Researcher: The target is a Tc1-like transposase DDE domain-containing protein from Gammaproteobacteria.

Target sequence: MGLDNVDVWFQDEARFGQQNTTTRLWAKRGSRSRAVKQQQFEYAYLFGSVCPARGIGEALVVPRVNKDTMVEHLKQISTATEKGRHAVVIMDGASWHTDDIAEQFSNVSTIKLPPYSPELNPIEQVWSWLRQHYLANQSFTDYDDIVAKICAAWNRFLDSSKRVTKMCSRRWIELTS

Starting minibinder sequence: QRRRRRIFLIFAEALLKLLKEQKNPIVRAGLLLAFRFFFFFFDDDDDDEAEEIFREFYKAFKQ

The two are predicted to dock like this:
């Protein structure tokens, strides 16, 4: 298997959402309603992977993280991987990332990184970008709104990653010749 | 600047350690490609130390 037939993917999970201030109205005829603010938490989890060499990515937005969700995410990567190619997925060592999670996919292998600070995973730069440039000044009305905004931000990010791939290939060729 | 360089060195060393332990050629290819992306994404200048680590990684890959 040559380098030309392997796709590398960086995968991580991230949580998005906010502590919502829920206004609860007392409906009274002839009076202005006054809300009692109530603290609530609404979150969605993004399973996100990017393949920088191909400028593609896959995302799965779910209410909870677990092994079944990771398997569905790996299925996305398996399906996105062209015939005759193999995906190698770089991920952290979270407890639901068992060593055998990719065994059902003949074109997917996983690499669990040793324990590191999250800021060292390259995909953490993707999360930071999404939070800072697209989601930072937004409030979310409900779970469906969280999902829609995450998906929009994810798609916008994917358009920006293609140049990184091209530049990396040129530099690598120079060092190996 | 110094923080970015430290992050690069730590991650590159982790990938190098994994590469030296891995025998599956598909996974080894994935490690090399991950390193190429990380090197490009976090490279900040024409640092000779960064170039040396890059060559060391490739040497380990060829073994």
């Amino acid at each position: 298997m040559g380098l030309d037939n392997v796709d590398v993917w960086f995968q991580d999970e991230a949580r998005f959402g906010q502590q919502n201030t829920t206004t609860r109205l007392w409906a009274k005829r002839g009076s202005r309603s006054r809300a009692v603010k109530q603290q609530q938490f609404e979150y969605a989890y993004l399973f996100g992977s990017v393949c920088p060499a191909r400028g593609i990515g896959e995302a799965l937005v779910v209410p909870r993280v677990n092994k079944d969700t990771m398997v569905e995410h790996l299925k996305q990567i398996s399906t996105a991987t062209e015939k005759g190619r193999h995906a190698v997925v770089i991920m952290d060592g979270a407890s639901w990332h068992t060593d055998d999670i990719a065994e059902q996919f003949s074109n997917v292998s996983t690499i669990k990184l040793p324990p590191y600070s999250p800021e060292l995973n390259p995909i953490e730069q993707v999360w930071s970008w999404l939070r800072q440039h697209y989601l930072a000044n937004q409030s979310f009305t409900d779970y469906d709104d969280i999902v829609a905004k995450i998906c929009a931000a994810w798609n916008r990010f994917l358009d920006s990653s293609k140049r990184v791939t091209k530049m990396c290939s040129r530099r690598w060729i120079e060092l190996t010749s | 600047q110094r923080r970015r360089r430290r992050i690069f060195l730590i991650f590159a060393e982790a990938l190098l350690k994994l590469l030296k332990e891995q025998k599956n050629p598909i996974v080894r290819a994935g490690l090399l490609l991950a390193f190429r992306f990380f090197f490009f994404f976090f490279d900040d200048d024409d640092d000779d130390e960064a170039e040396e680590i890059f060559r060391e990684f490739y040497k380990a890959f060829k073994q």

Modeller: All the structures and binding effects discussed here are computed predictions, not measurements.

Researcher: Is there any binding benefit from giving the binder methionine in place of Gly30, tyrosine in place of Ala34 and isoleucine in place of Phe54?

Modeller: None. The combination is a large predicted liability, so the starting design remains the baseline. In its second helix, Gly30 grazes the target's Val6, Val8 and Val88, and Ala34 rests against the target's Phe10 and Ile90. Phe54, in the third helix, meets target Leu175. The variant has no reliably modelled position on the target. Bulky side chains at 30 and 34 may hold the helix away from the target's strands, but no single replacement can be blamed.

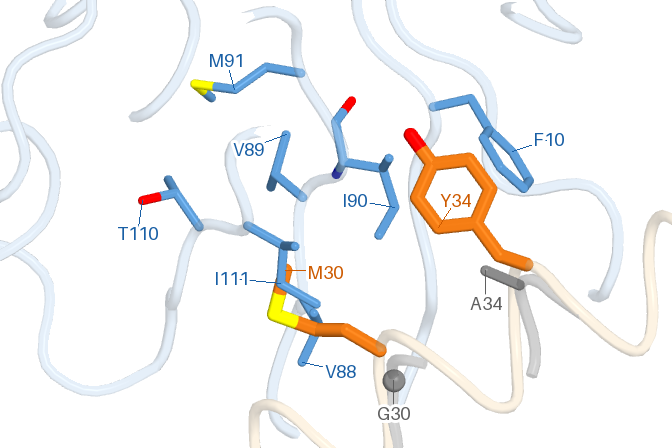
Tyrosine in place of Ala34 and methionine in place of Gly30 are laid onto the baseline pose, with old side chains gray, new ones orange and target residues, including Phe10, Val88 and Ile90, blue. Here and below, any dashes link polar atoms that lie close in one sampled model; the text follows the consensus of the predictions, so the two can differ.

Researcher: What's the verdict on threonine in place of Ala14, isoleucine in place of Val27 and tryptophan in place of Phe38?

Modeller: Favourable: predicted binding improves, and this variant becomes the baseline. In the first helix, Thr14 reaches target Pro114, where alanine has no steady partner. In the second, Ile27 meets target Ile111 just as valine does. Phe38 lies against target Pro122, whereas Trp38 contacts the target's Phe10, Leu113 and Tyr116 and hydrogen-bonds to its Leu120 backbone. A broader ring with an NH donor plausibly suits this hydrophobic patch, though the credit belongs to the three replacements together.

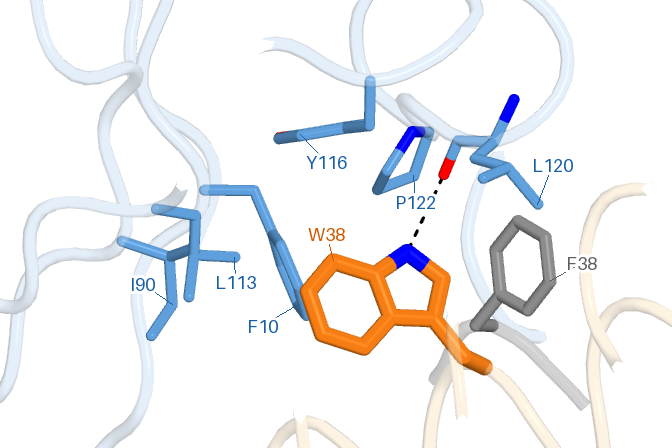
Tryptophan in place of Phe38 is shown with target Phe10, Leu113, Tyr116, Leu120 and Pro122.

Researcher: Does methionine in place of Leu18 improve binding?

Modeller: No, it's predicted to be roughly neutral, and the baseline keeps leucine. This first-helix position only brushes target Leu113, and flexible methionine settles against it more fully. Elsewhere, binder Phe54 gains contact with target Leu175, while binder Trp38 loses target Tyr116, so the changes may cancel.

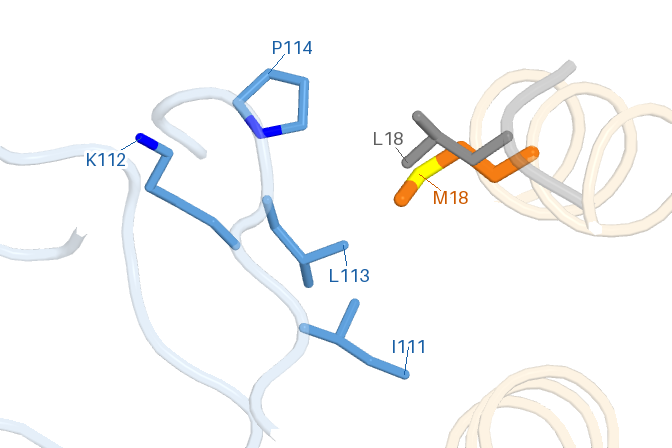
Methionine in place of Leu18 is shown beside target Ile111, Leu113 and Pro114.

Researcher: If I introduce tyrosine in place of Phe37, does binding go down?

Modeller: No, modelled binding holds steady, and Phe37 stays. From the second helix, it sits among the target's Phe10, Pro52, Pro122, Cys168, Ser169 and Trp172. Tyrosine retains only Phe10 and Pro52 as partners. That suggests an aromatic ring against those residues does the essential work, with no net benefit from a hydroxyl.

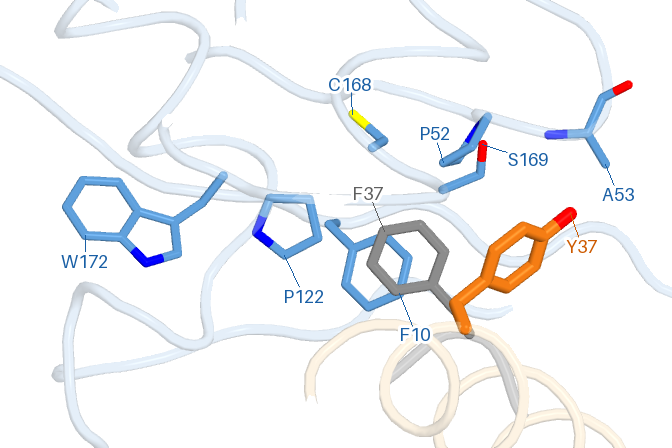
Tyrosine in place of Phe37 is shown with target Phe10, Pro52, Pro122 and Trp172.

Researcher: With glutamine in place of Arg36, does the variant bind more tightly or more loosely than the baseline?

Modeller: Neither; it's expected to bind about as well, so arginine stays. Arg36, in the second helix, hydrogen-bonds to the backbone of target Leu175. The shorter, uncharged glutamine leans on target Trp172 instead. Binder Phe54 also picks up that tryptophan while binder Phe37 loses it, which looks like an even exchange.

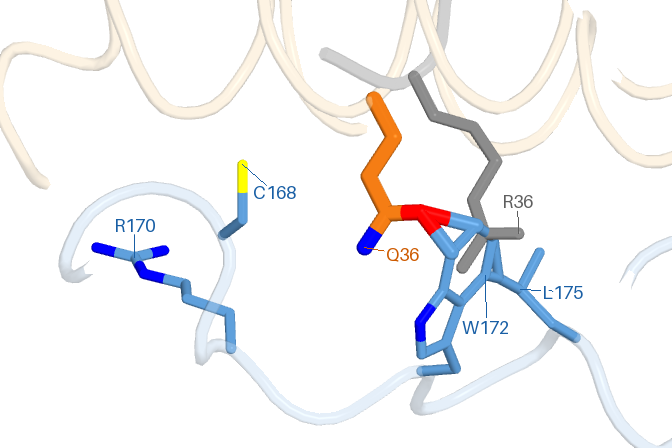
Glutamine in place of Arg36 is shown near target Trp172 and Leu175.

Researcher: How does isoleucine in place of Phe42 affect recognition of the target?

Modeller: Predicted recognition is essentially the same, and the baseline stands. Phe42, in a binder loop, touches the target's Glu119 and Leu120, and isoleucine keeps just the leucine contact. A salt bridge from binder Asp43 to target Arg171 also disappears, so neither that bridge nor the ring seems essential.

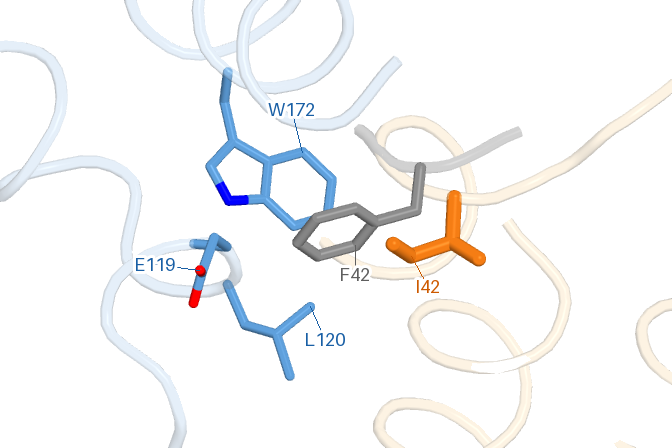
Isoleucine in place of Phe42 is shown with target Glu119, Leu120 and Trp172.

Researcher: Any binding benefit from glutamine in place of Phe41?

Modeller: Yes, a predicted benefit, and Gln41 joins the baseline. At the end of the second helix, Phe41 presses against the target's Gln125 and Cys168. Glutamine only skims those and target Ser169, and binder Phe42 loses contact with target Glu119. The contacts don't explain the gain, though a smaller, polar side chain may suit this partly polar spot.

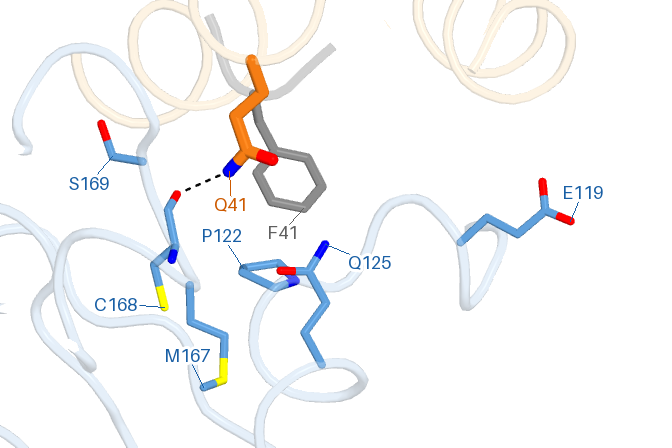
Glutamine in place of Phe41 is shown beside target Gln125, Cys168 and Ser169.

Researcher: What's the verdict on aspartate in place of Phe40?

Modeller: Neutral. Computed binding is about the same, so Phe40 stays. This second-helix residue lightly touches target Arg171, and with aspartate its backbone hydrogen-bonds to that arginine. Although the charges are opposite, no salt bridge appears, which may be why the acid adds nothing.

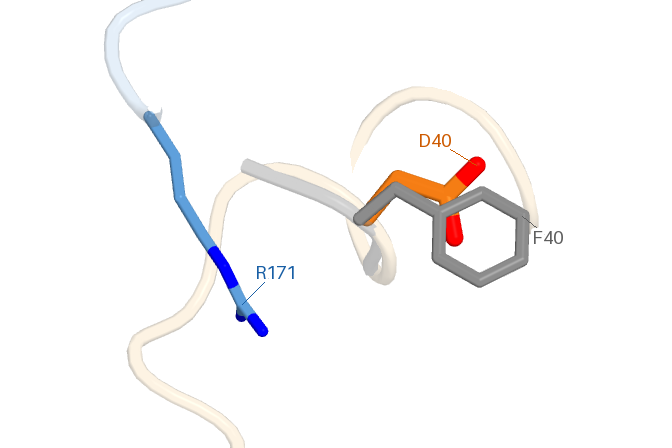
Aspartate in place of Phe40 is shown with target Arg171.

Researcher: Does lysine in place of Leu33 improve binding?

Modeller: No, the prediction is roughly neutral, and leucine is retained. Leu33, in the second helix, lies on the target's Leu3, Val6 and Val8. Lysine keeps those contacts, presumably through its long hydrocarbon stem, and hydrogen-bonds to the backbones of the first two. Its charge also comes close to the target's positive Arg85, which may offset the new bonds.

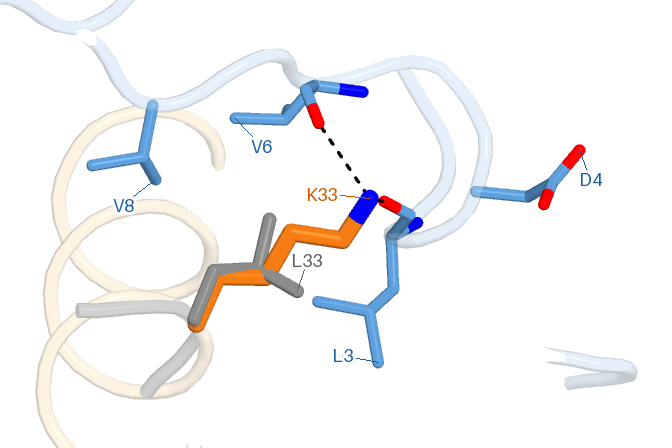
Lysine in place of Leu33 is shown with target Leu3, Val6 and Val8.

Researcher: So if I introduce lysine in place of Phe37, does binding go down?

Modeller: Yes, predicted binding drops sharply, and the baseline is unchanged. Binder Phe37 nestles among the target's Phe10, Pro52, Pro122, Cys168 and Ser169, while the lysine variant has no dependable bound structure. Since tyrosine is tolerated, the likely problem is losing the ring and putting a charge into a largely nonpolar pocket.

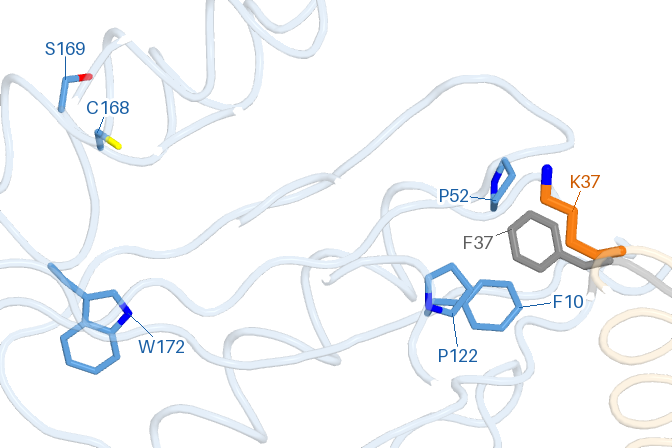
Lysine in place of Phe37 is shown with target Phe10, Pro52, Pro122 and Cys168.

Researcher: Is binding tighter or looser with glutamine in place of Leu33, glutamate in place of Phe37 and serine in place of Gln41?

Modeller: Far looser, as modelled, and none is carried forward. The variant can't be placed with confidence, so its contacts are unknown. Binder Gln41 has little contact to lose, but Leu33 and Phe37 cover hydrophobic target residues such as Val8 and Phe10. A charge at 37 is a reasonable suspect, given the lysine result, although this variant doesn't isolate it.

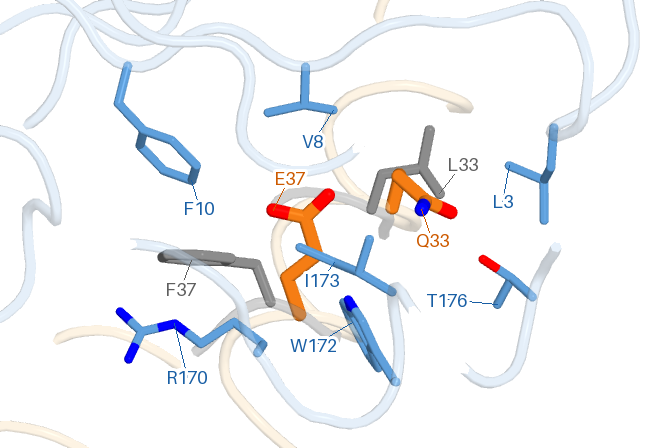
Glutamate in place of Phe37 and glutamine in place of Leu33 are shown with target Leu3, Val8, Phe10 and Trp172.

Researcher: What does lysine in place of Ile7 do to recognition?

Modeller: Modelled recognition looks much the same, so Ile7 stays. This first-helix position trades hydrophobic contact with target Leu120 for a salt bridge to target Glu119. Binder Arg3 meanwhile loses its own bridge to that glutamate, so lysine seems merely to take over an existing pairing.

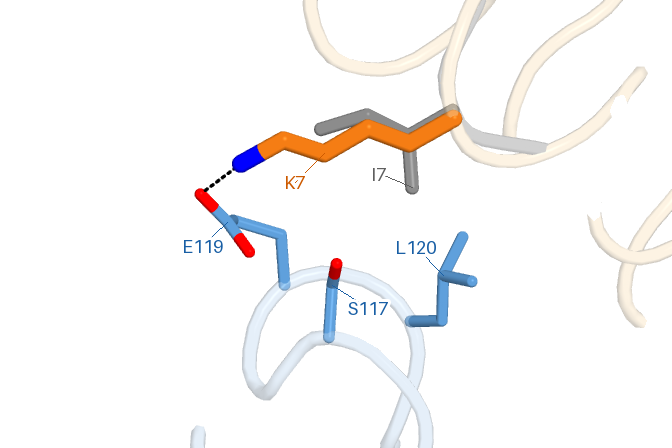
Lysine in place of Ile7 is shown near target Ser117, Glu119 and Leu120.

Researcher: Any benefit from asparagine in place of Ile26, phenylalanine in place of Gly30 and methionine in place of Phe42?

Modeller: None. Predicted binding is far worse, and the baseline stands. Binder Ile26 rests on the target's Met1 and His86, Gly30 lies close to the target's strands, and Phe42 meets target Leu120. No trustworthy arrangement emerges for the variant. Both variants that enlarge Gly30 fare badly, which suggests crowding, but each carries other replacements, and losing the hydrophobic Ile26 could matter too.

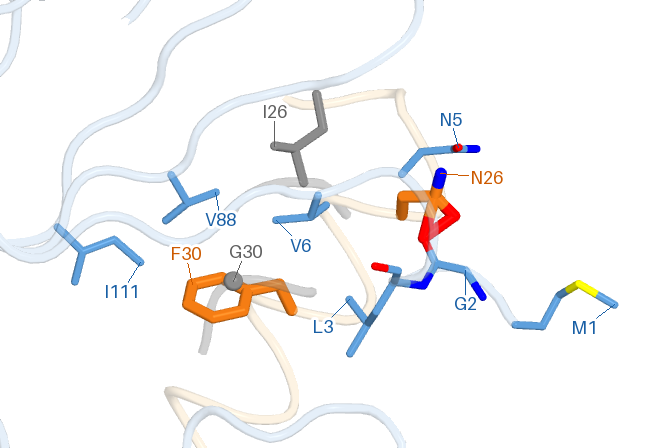
Phenylalanine in place of Gly30 and asparagine in place of Ile26 are shown with target Met1, Val6, Val88 and Ile111.

Researcher: And the verdict on aspartate in place of Gln1?

Modeller: Neutral. Expected binding is unchanged, and glutamine stays. Neither residue makes lasting contact with the target from the binder's N-terminal tip, so the added charge probably has little to act on.

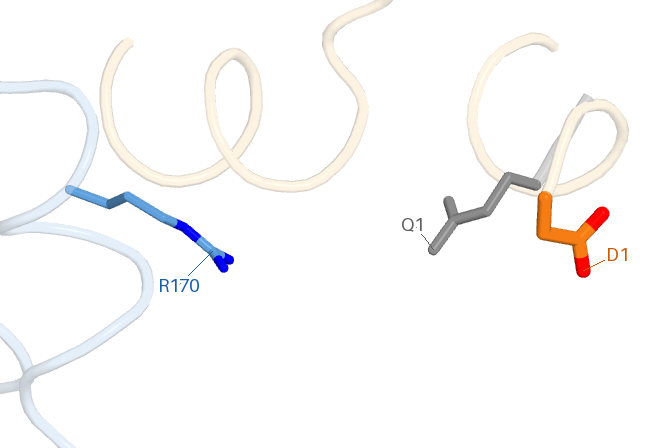
Aspartate in place of Gln1 is shown with target Arg170.

Researcher: Does glycine in place of Ala34 improve binding?

Modeller: No, it's computed to be roughly neutral, so alanine remains. Its methyl group sits against the target's Phe10 and Ile90, whereas glycine only grazes those and target Val8. Binder Trp38 gains contact with the same Ile90, perhaps making up for the missing methyl.

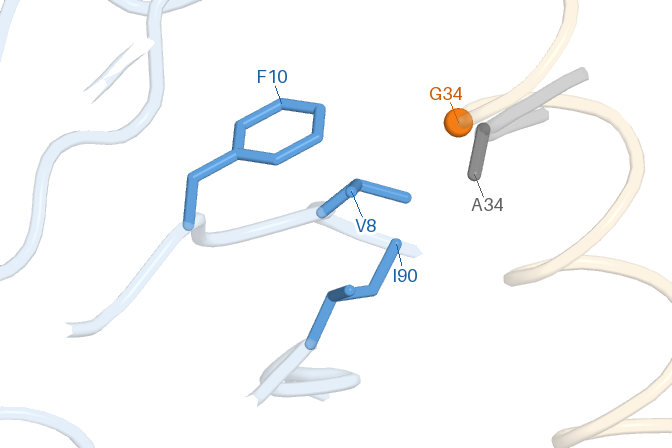
Glycine in place of Ala34 is shown beside target Val8, Phe10 and Ile90.

Researcher: If I put tyrosine in place of Arg4, does binding go down?

Modeller: No, predicted binding goes up, and this variant becomes the baseline. Arg4, in the first helix, lies against target Glu119, while tyrosine covers both that residue and target Leu120. Binder Ile7 gains contacts with the target's Ser117 and Glu119, although binder Phe42 loses target Leu120. The ring may help seat the first helix along this stretch.

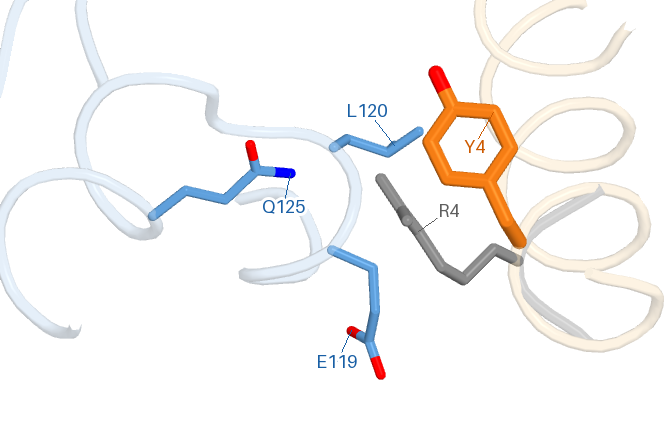
Tyrosine in place of Arg4 is shown with target Glu119, Leu120 and Gln125.

Researcher: Which design is best overall?

Modeller: The one carrying Tyr4, Thr14, Ile27, Trp38 and Gln41. It is predicted to bind far better than the starting design, and its interface is modelled with confidence.

Final sequence: QRRYRRIFLIFAETLLKLLKEQKNPIIRAGLLLAFRFWFFQFDDDDDDEAEEIFREFYKAFKQ

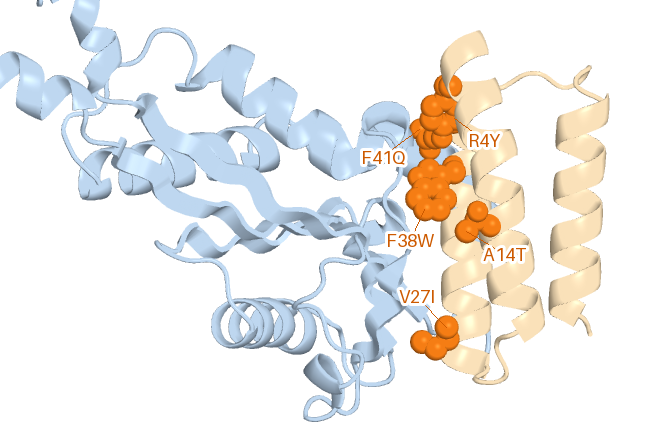
The whole final complex is shown with the target pale blue, the binder pale orange and the side chains that differ from the start as orange spheres.

Researcher: What does this target want from a binder?

Modeller: The predictions favour a mostly hydrophobic interface centred on the binder's second helix. Position 37 wants an aromatic ring against the target's Phe10 and Pro52. Tryptophan at 38 offers packing and a hydrogen bond to the target's backbone, though its benefit is seen only alongside Thr14 and Ile27. Binder Ile27, Leu31 and Leu33 cover the target's strands, with lysine also tolerated at 33. Small residues seem to suit 30 and 34, and glutamine is preferred to phenylalanine at 41.

The first helix adds Tyr4, Ile7, Phe8, Phe11, Thr14 and Leu15 along the target's stretch from Leu113 to Leu120, with tyrosine favoured over arginine at 4. New charges at binder positions 1, 7, 33 and 40 bring no predicted gain. Above all, the predictions favour avoiding a charge at 37 and, less certainly, bulky side chains at 30 and 34.